User: The target is a sigma-70 family RNA polymerase sigma factor from Actinomycetes, possibly just one domain: MNLREDAEGRRVRDQLIEEHLPLVGYSVNEMSARVPAHVSRAELASAGALALVRAAEAFDASKGVPFARYASLRIRGALVDEPAVHGLGAPWRTPP

The starting binder is a nanobody: QVQLVESGGGLVQAGGSLRLSCAASGSISGLNIMGWYRQAPGKERELVAAITNARYTDYADSVKGRFTISRDNAKNTVYLQMNSLKPEDTAVYYCNFLRLTYSGGRYTLRRYWGKGTPVTVSS

The two are predicted to dock like this:
Amino acid sequence: MNLREDAEGRRVRDQLIEEHLPLVGYSVNEMSARVPAHVSRAELASAGALALVRAAEAFDASKGVPFARYASLRIRGALVDEPAVHGLGAPWRTPP
Amino acid sequence: QVQLVESGGGLVQAGGSLRLSCAASGSISGLNIMGWYRQAPGKERELVAAITNARYTDYADSVKGRFTISRDNAKNTVYLQMNSLKPEDTAVYYCNFLRLTYSGGRYTLRRYWGKGTPVTVSS
């Protein structure tokens, strides 16, 4: 899969995102038991999807790390560090 | 289909401020991400800032602390407040709308771009 920045590379990158959106679901499931009740799964999915998009844009295949592993770390980090997730004060932390 | 209309670009001196706007219309409901990308002459298009319809944000490191993205969901409009502008911020700024849908057991992504609004920061 070619991750170049031209129009072809952008289409390939969007396919990479589509294929890995289930990773957002896995991270949301893990986090849902730990957030305040008013933070919906849809809100967590929103933060995770943004992290996945950013991971696809930043990914460097030459470093030898599988995208799924890289993206999972980015998604989990985004869910832990997002201020909206911490809205009721005493948050947990899951460092990378 | 989604239409994007950008405004607010122009010429400004270093240290100055600009506010970009992008209004989205069309099929804009559901989970979506709006943002700004920029492309300087001879460079690849790069992300500047993004915001979801639930208002989660992300920024390029080069603009953190200087730029603020915000969103008015009632107007379907995203804003980029650009403060402490530097000549390195000179680029064409493009609004981006990314819609994520789940249908038929699969996730589908649709991406839309504005025409771009030029920003020039003089020293």

Where does it sit?

Model: On a mostly helical surface. CDR3 meets target D14 through L21, while CDR1 and CDR2 cover target E43 through R54. Numbering is sequential along each chain, not an antibody scheme. All structures and binding outcomes here are computed predictions, not measurements.

User: What does R111L do in CDR3?

Model: R111 forms a salt bridge with target D14. The substitution is predicted to be severely damaging. No reliable pose emerges, which suggests that the charge pair helps anchor the loop.

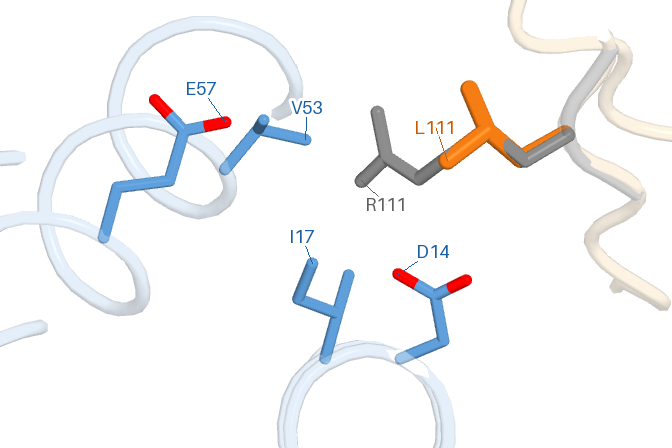
R111L overlaid on the earlier pose, with the old side chain gray, the new one orange, and target D14, I17, V53 and E57 blue. In every panel, a dashed line is a polar contact in that particular model; the discussion ignores those that don't recur across predictions.

User: And Y107F, in the same loop?

Model: Y107 rests against target L21. Removing its hydroxyl is predicted to be neutral. Phenylalanine touches target L21 and P22, so the ring seems sufficient. The starting design remains the current lead.

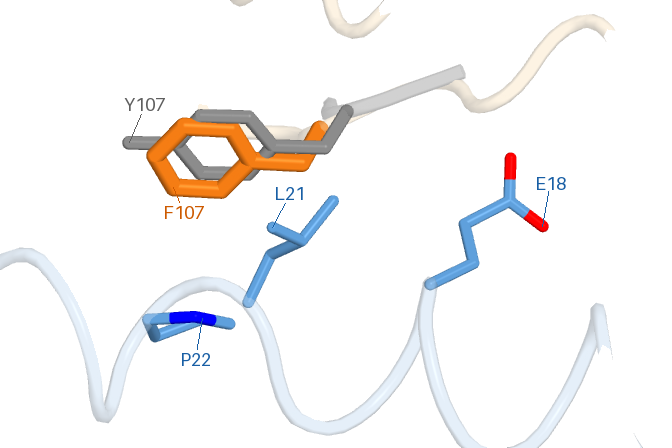
Y107F beside target E18, L21 and P22.

User: What about L109Y?

Model: This CDR3 leucine lies against target D14, I17 and E18, with a backbone hydrogen bond to E18. The variant is expected to be a much weaker binder. Tyrosine keeps those neighbors and hydrogen-bonds to target D14, but the E18 bond disappears. Its bulk may disturb how the loop sits.

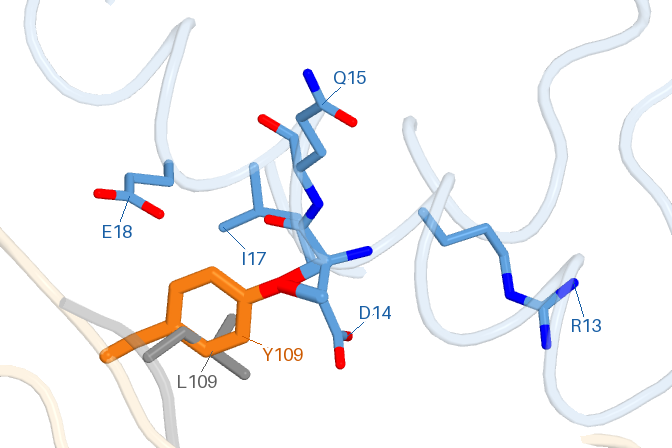
L109Y among target D14, I17 and E18.

User: How does Y56F fare in CDR2?

Model: Y56 contacts target E43, A47 and E82. Phenylalanine is predicted to be tolerated, without improving on the current lead. It retains those contacts and adds target S46, so this hydroxyl also looks dispensable.

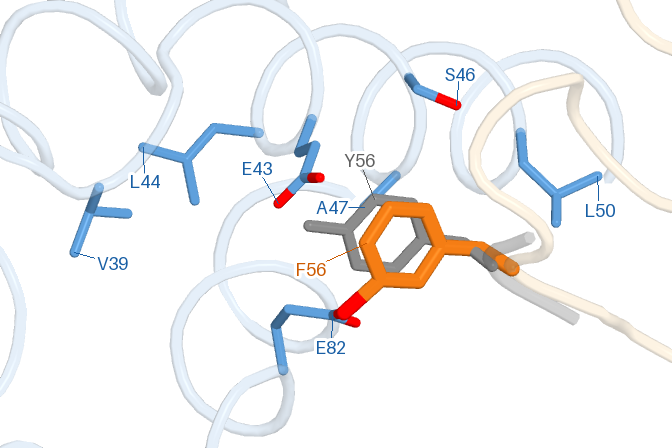
Y56F near target E43, S46, A47 and E82.

User: Suppose I33Y and D58I come together?

Model: I33 in CDR1 touches target A49 and L50. D58 in CDR2 leans on target L50 and forms a salt bridge with target R54. The pair is predicted to destabilize the complex greatly, and the binder cannot be placed with confidence. Crowding by tyrosine or the missing charge could be responsible; this trial cannot separate them.

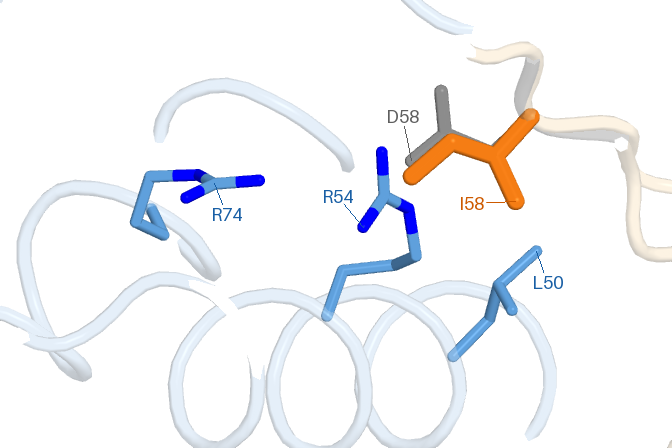
D58I overlaid on the earlier pose, with target L50, R54 and R74.

User: What happens with T108S?

Model: T108 in CDR3 only grazes target E18. The predicted effect is negligible, and threonine stays. Serine is just as peripheral, so the lost methyl group probably contributes little.

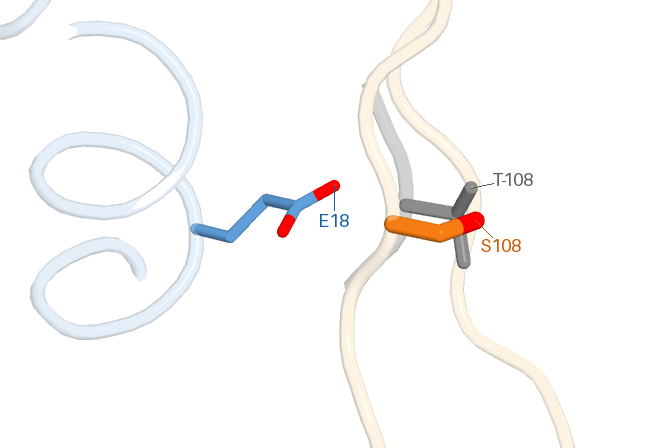
T108S next to target E18.

User: And Y107W?

Model: The tyrosine's partner is target L21. Tryptophan is predicted to be beneficial, and this variant becomes the current lead. It touches the same leucine, so the contacts alone don't explain the gain, though a broader ring may cover that hydrophobic side chain better than tyrosine or phenylalanine.

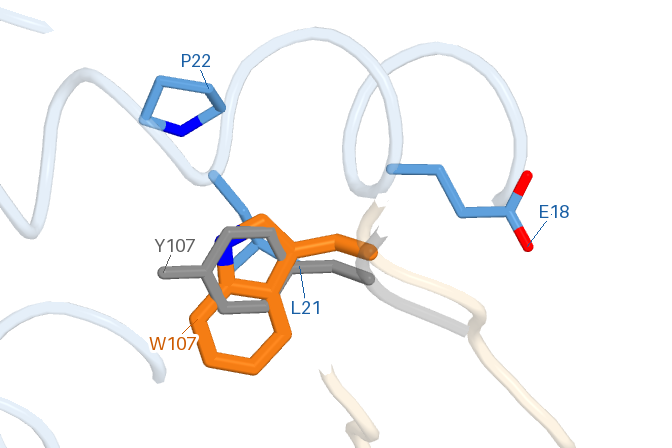
Y107W with target E18, L21 and P22.

User: What does D58P do to the current lead?

Model: D58 touches target L50 and pairs with target R54. The predicted effect is negative. Proline keeps only the L50 contact, and the binder shifts, with its L31 losing contact and its T52 losing a hydrogen bond to target S46. Both the missing charge and proline's backbone constraint may matter.

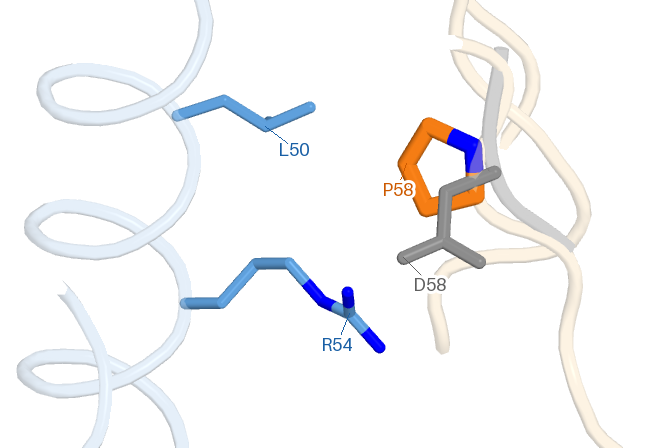
D58P by target L50 and R54, with the old binder overlaid on the new pose.

User: How about A54S in CDR2?

Model: Binder A54 scarcely reaches target E43 and S46. Serine is predicted to be neutral and is not kept. It sits more firmly against target E43, apparently to little benefit.

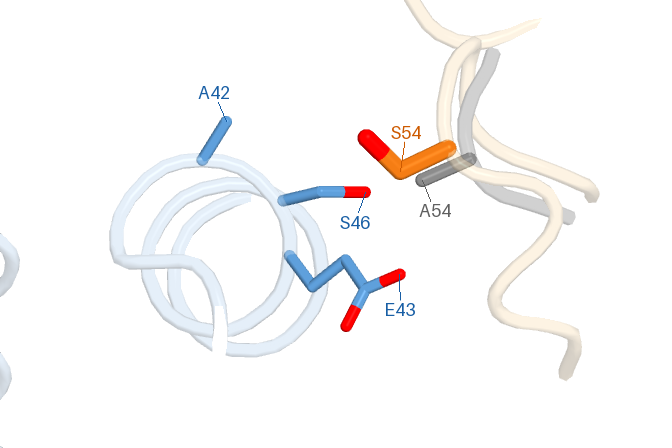
A54S near target A42, E43 and S46.

User: And Y56I?

Model: In the current lead, Y56 spans target E43, A47, E82 and A84. Isoleucine is predicted to stabilize the complex and is carried forward. It settles on target S46 and A47, while binder L31 gains a contact with target A49 and binder I33 loses one. A compact hydrophobic side chain may fit this helix better than either ring.

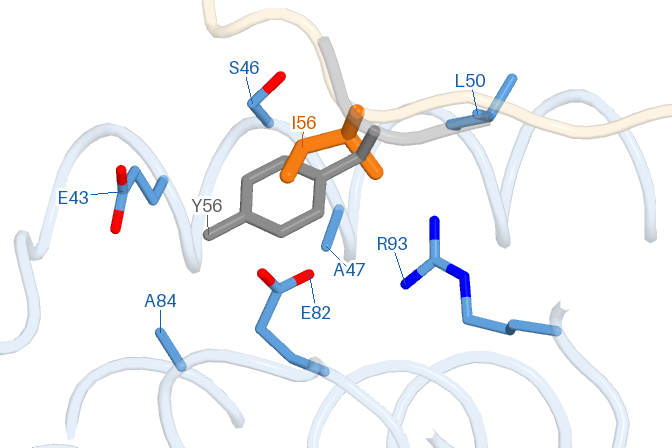
Y56I among target E43, S46, A47, E82 and A84.

User: What comes of T52I?

Model: T52 in CDR2 hydrogen-bonds to target S46 and touches target L50. The substitution is predicted to be strongly deleterious. Isoleucine meets target S46 and A47 in a shifted pose, and binder L31 leaves target S46 and A49. Replacing the hydroxyl with a larger nonpolar group probably spoils a close fit.

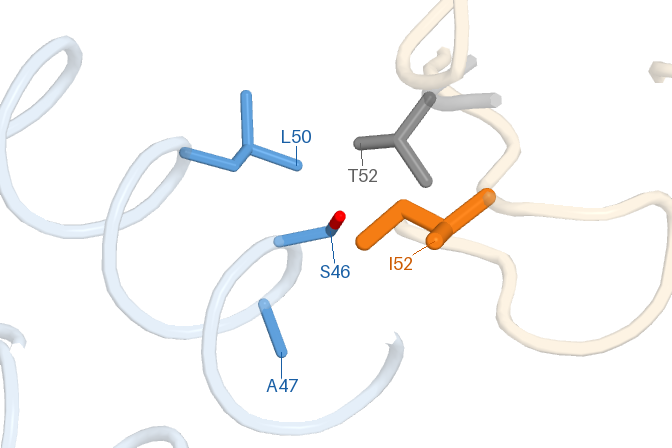
T52I beside target S46, A47 and L50.

User: And T52K?

Model: This replaces the same threonine at target S46 and L50. The variant is expected to be a far weaker binder. Lysine forms salt bridges with target E43 and E82, but the binder moves and threonine's contacts vanish. The new charge pairs apparently cannot compensate.

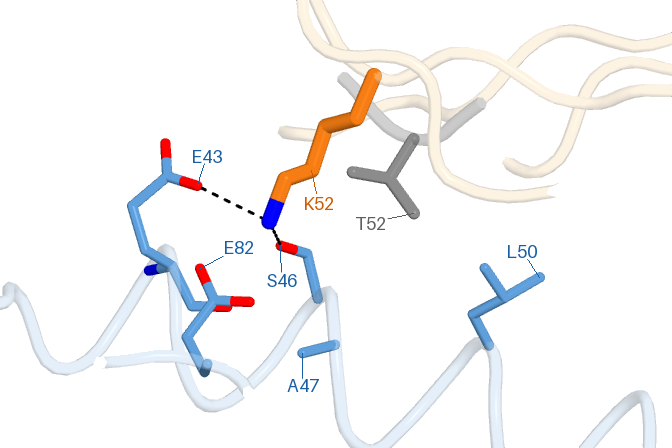
T52K with target E43, S46, L50 and E82.

User: What about T52H?

Model: Again the starting point is threonine's hydrogen bond to target S46 and contact with L50. The predicted effect is strongly negative. Histidine touches S46 without that bond, and the pose changes. All three replacements are larger and lose the bond, suggesting that small size and the hydroxyl suit this spot. T52 stays.

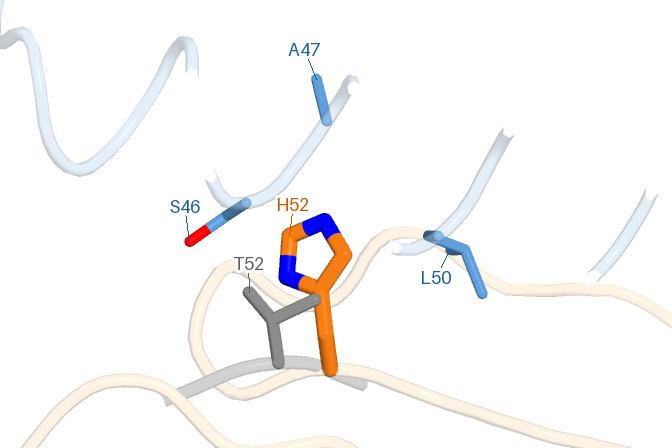
T52H near target S46, A47 and L50.

User: How does T108Y fare?

Model: T108 just brushes target E18. Tyrosine is predicted to be tolerated, leaving the current lead unchanged. It too hardly reaches E18, and a new salt bridge from binder R106 to that glutamate brings no evident gain.

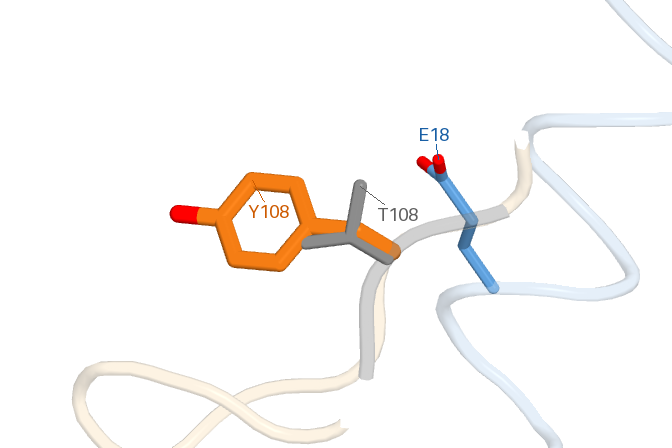
T108Y beside target E18.

User: What about Y59E with R111K?

Model: Y59 in CDR2 skims target R54, while R111 pairs with target D14. Together the substitutions are predicted to be damaging, and neither is kept. Glutamate makes no lasting target contact, and lysine preserves the salt bridge. Arginine's geometry or the tyrosine could matter, but neither is isolated here.

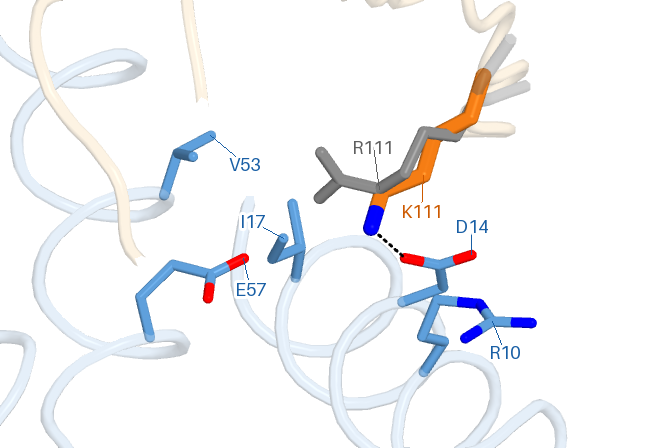
R111K among target R10, D14, I17 and E57.

User: And L100I with R110E, both in CDR3?

Model: L100 rests on target L21, and R110 has no consistent target partner. The combination is predicted to be advantageous and joins the current lead. I100 still touches L21, and E110 likewise lacks a steady partner. Elsewhere, binder I33 regains target A49, and framework R45 meets target R10 despite their like charges. These contacts don't clearly explain the gain or show which substitution supplies it.

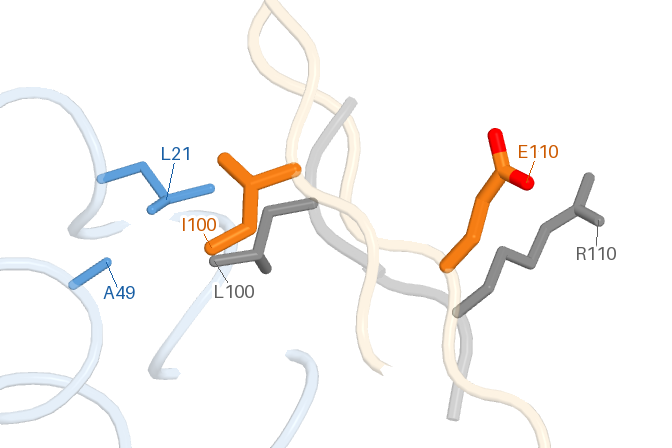
L100I and R110E with target L21 and A49.

User: What does D58I do alone?

Model: D58 still lies against target L50 and R54, forming a salt bridge with the latter. Isoleucine is predicted to destabilize the complex, so aspartate stays. Both contacts survive, but the bridge is gone, as with proline, which points to the charge. A new bridge between framework E44 and target R13 apparently doesn't replace it. The loss is milder than when I33Y accompanies it, hinting that the tyrosine adds harm, although the backgrounds differ.

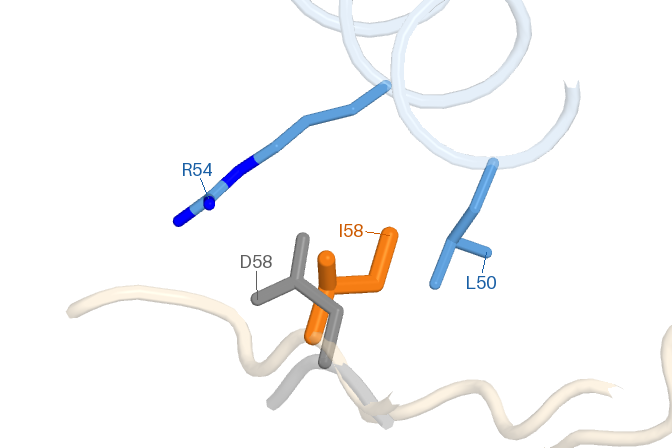
D58I next to target L50 and R54.

User: And I56L with Y59N?

Model: I56 sits on target A47, and Y59 lightly touches target R54. This variant is expected to be a weaker binder. Leucine reaches target S46, A47 and E82, while asparagine remains marginal. Isoleucine's shape may fit better, but both trials that replace Y59 lose ground, so the cause is unresolved.

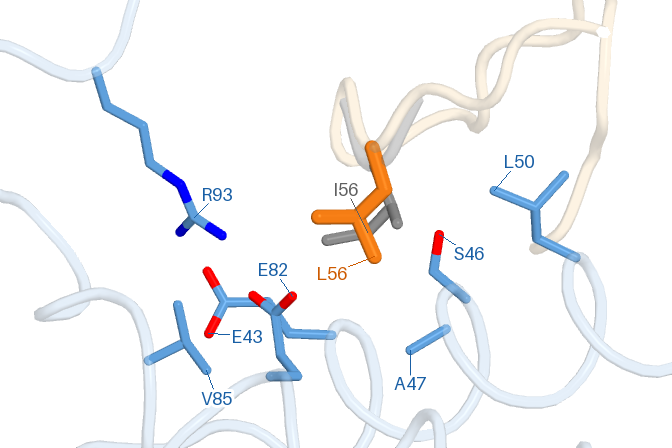
I56L among target S46, A47 and E82.

User: Which design is best overall?

Model: The one carrying Y56I, L100I, Y107W and R110E, which has a confidently modelled interface and is expected to be a much stronger binder than the start: QVQLVESGGGLVQAGGSLRLSCAASGSISGLNIMGWYRQAPGKERELVAAITNARITDYADSVKGRFTISRDNAKNTVYLQMNSLKPEDTAVYYCNFLRITYSGGRWTLERYWGKGTPVTVSS

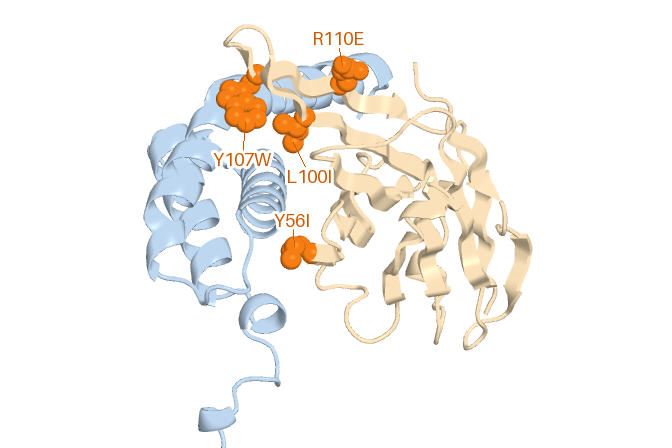
The final complex, with the target pale blue, the binder pale orange and the side chains that differ from the start as orange spheres.

User: What does this target want from a binder?

Model: The predictions favor three polar anchors on the binder: arginine at 111 for target D14, aspartate at 58 for target R54, and threonine at 52, small and able to hydrogen-bond to target S46.

Around these, they favor well-fitted hydrophobic side chains: tryptophan at 107 over target L21 and P22, leucine at 109 by target I17, and isoleucine at 56 on target A47. Binder L31 and I33 cover the patch around target A49, while I100 and E110 are supported only as a pair. Binder positions 54 and 108 seem indifferent to the substitutions tried.

The predictions argue against enlarging binder position 52, placing tyrosine at 109, or removing the charge at 58 or 111, even where new hydrogen bonds or salt bridges appear in exchange.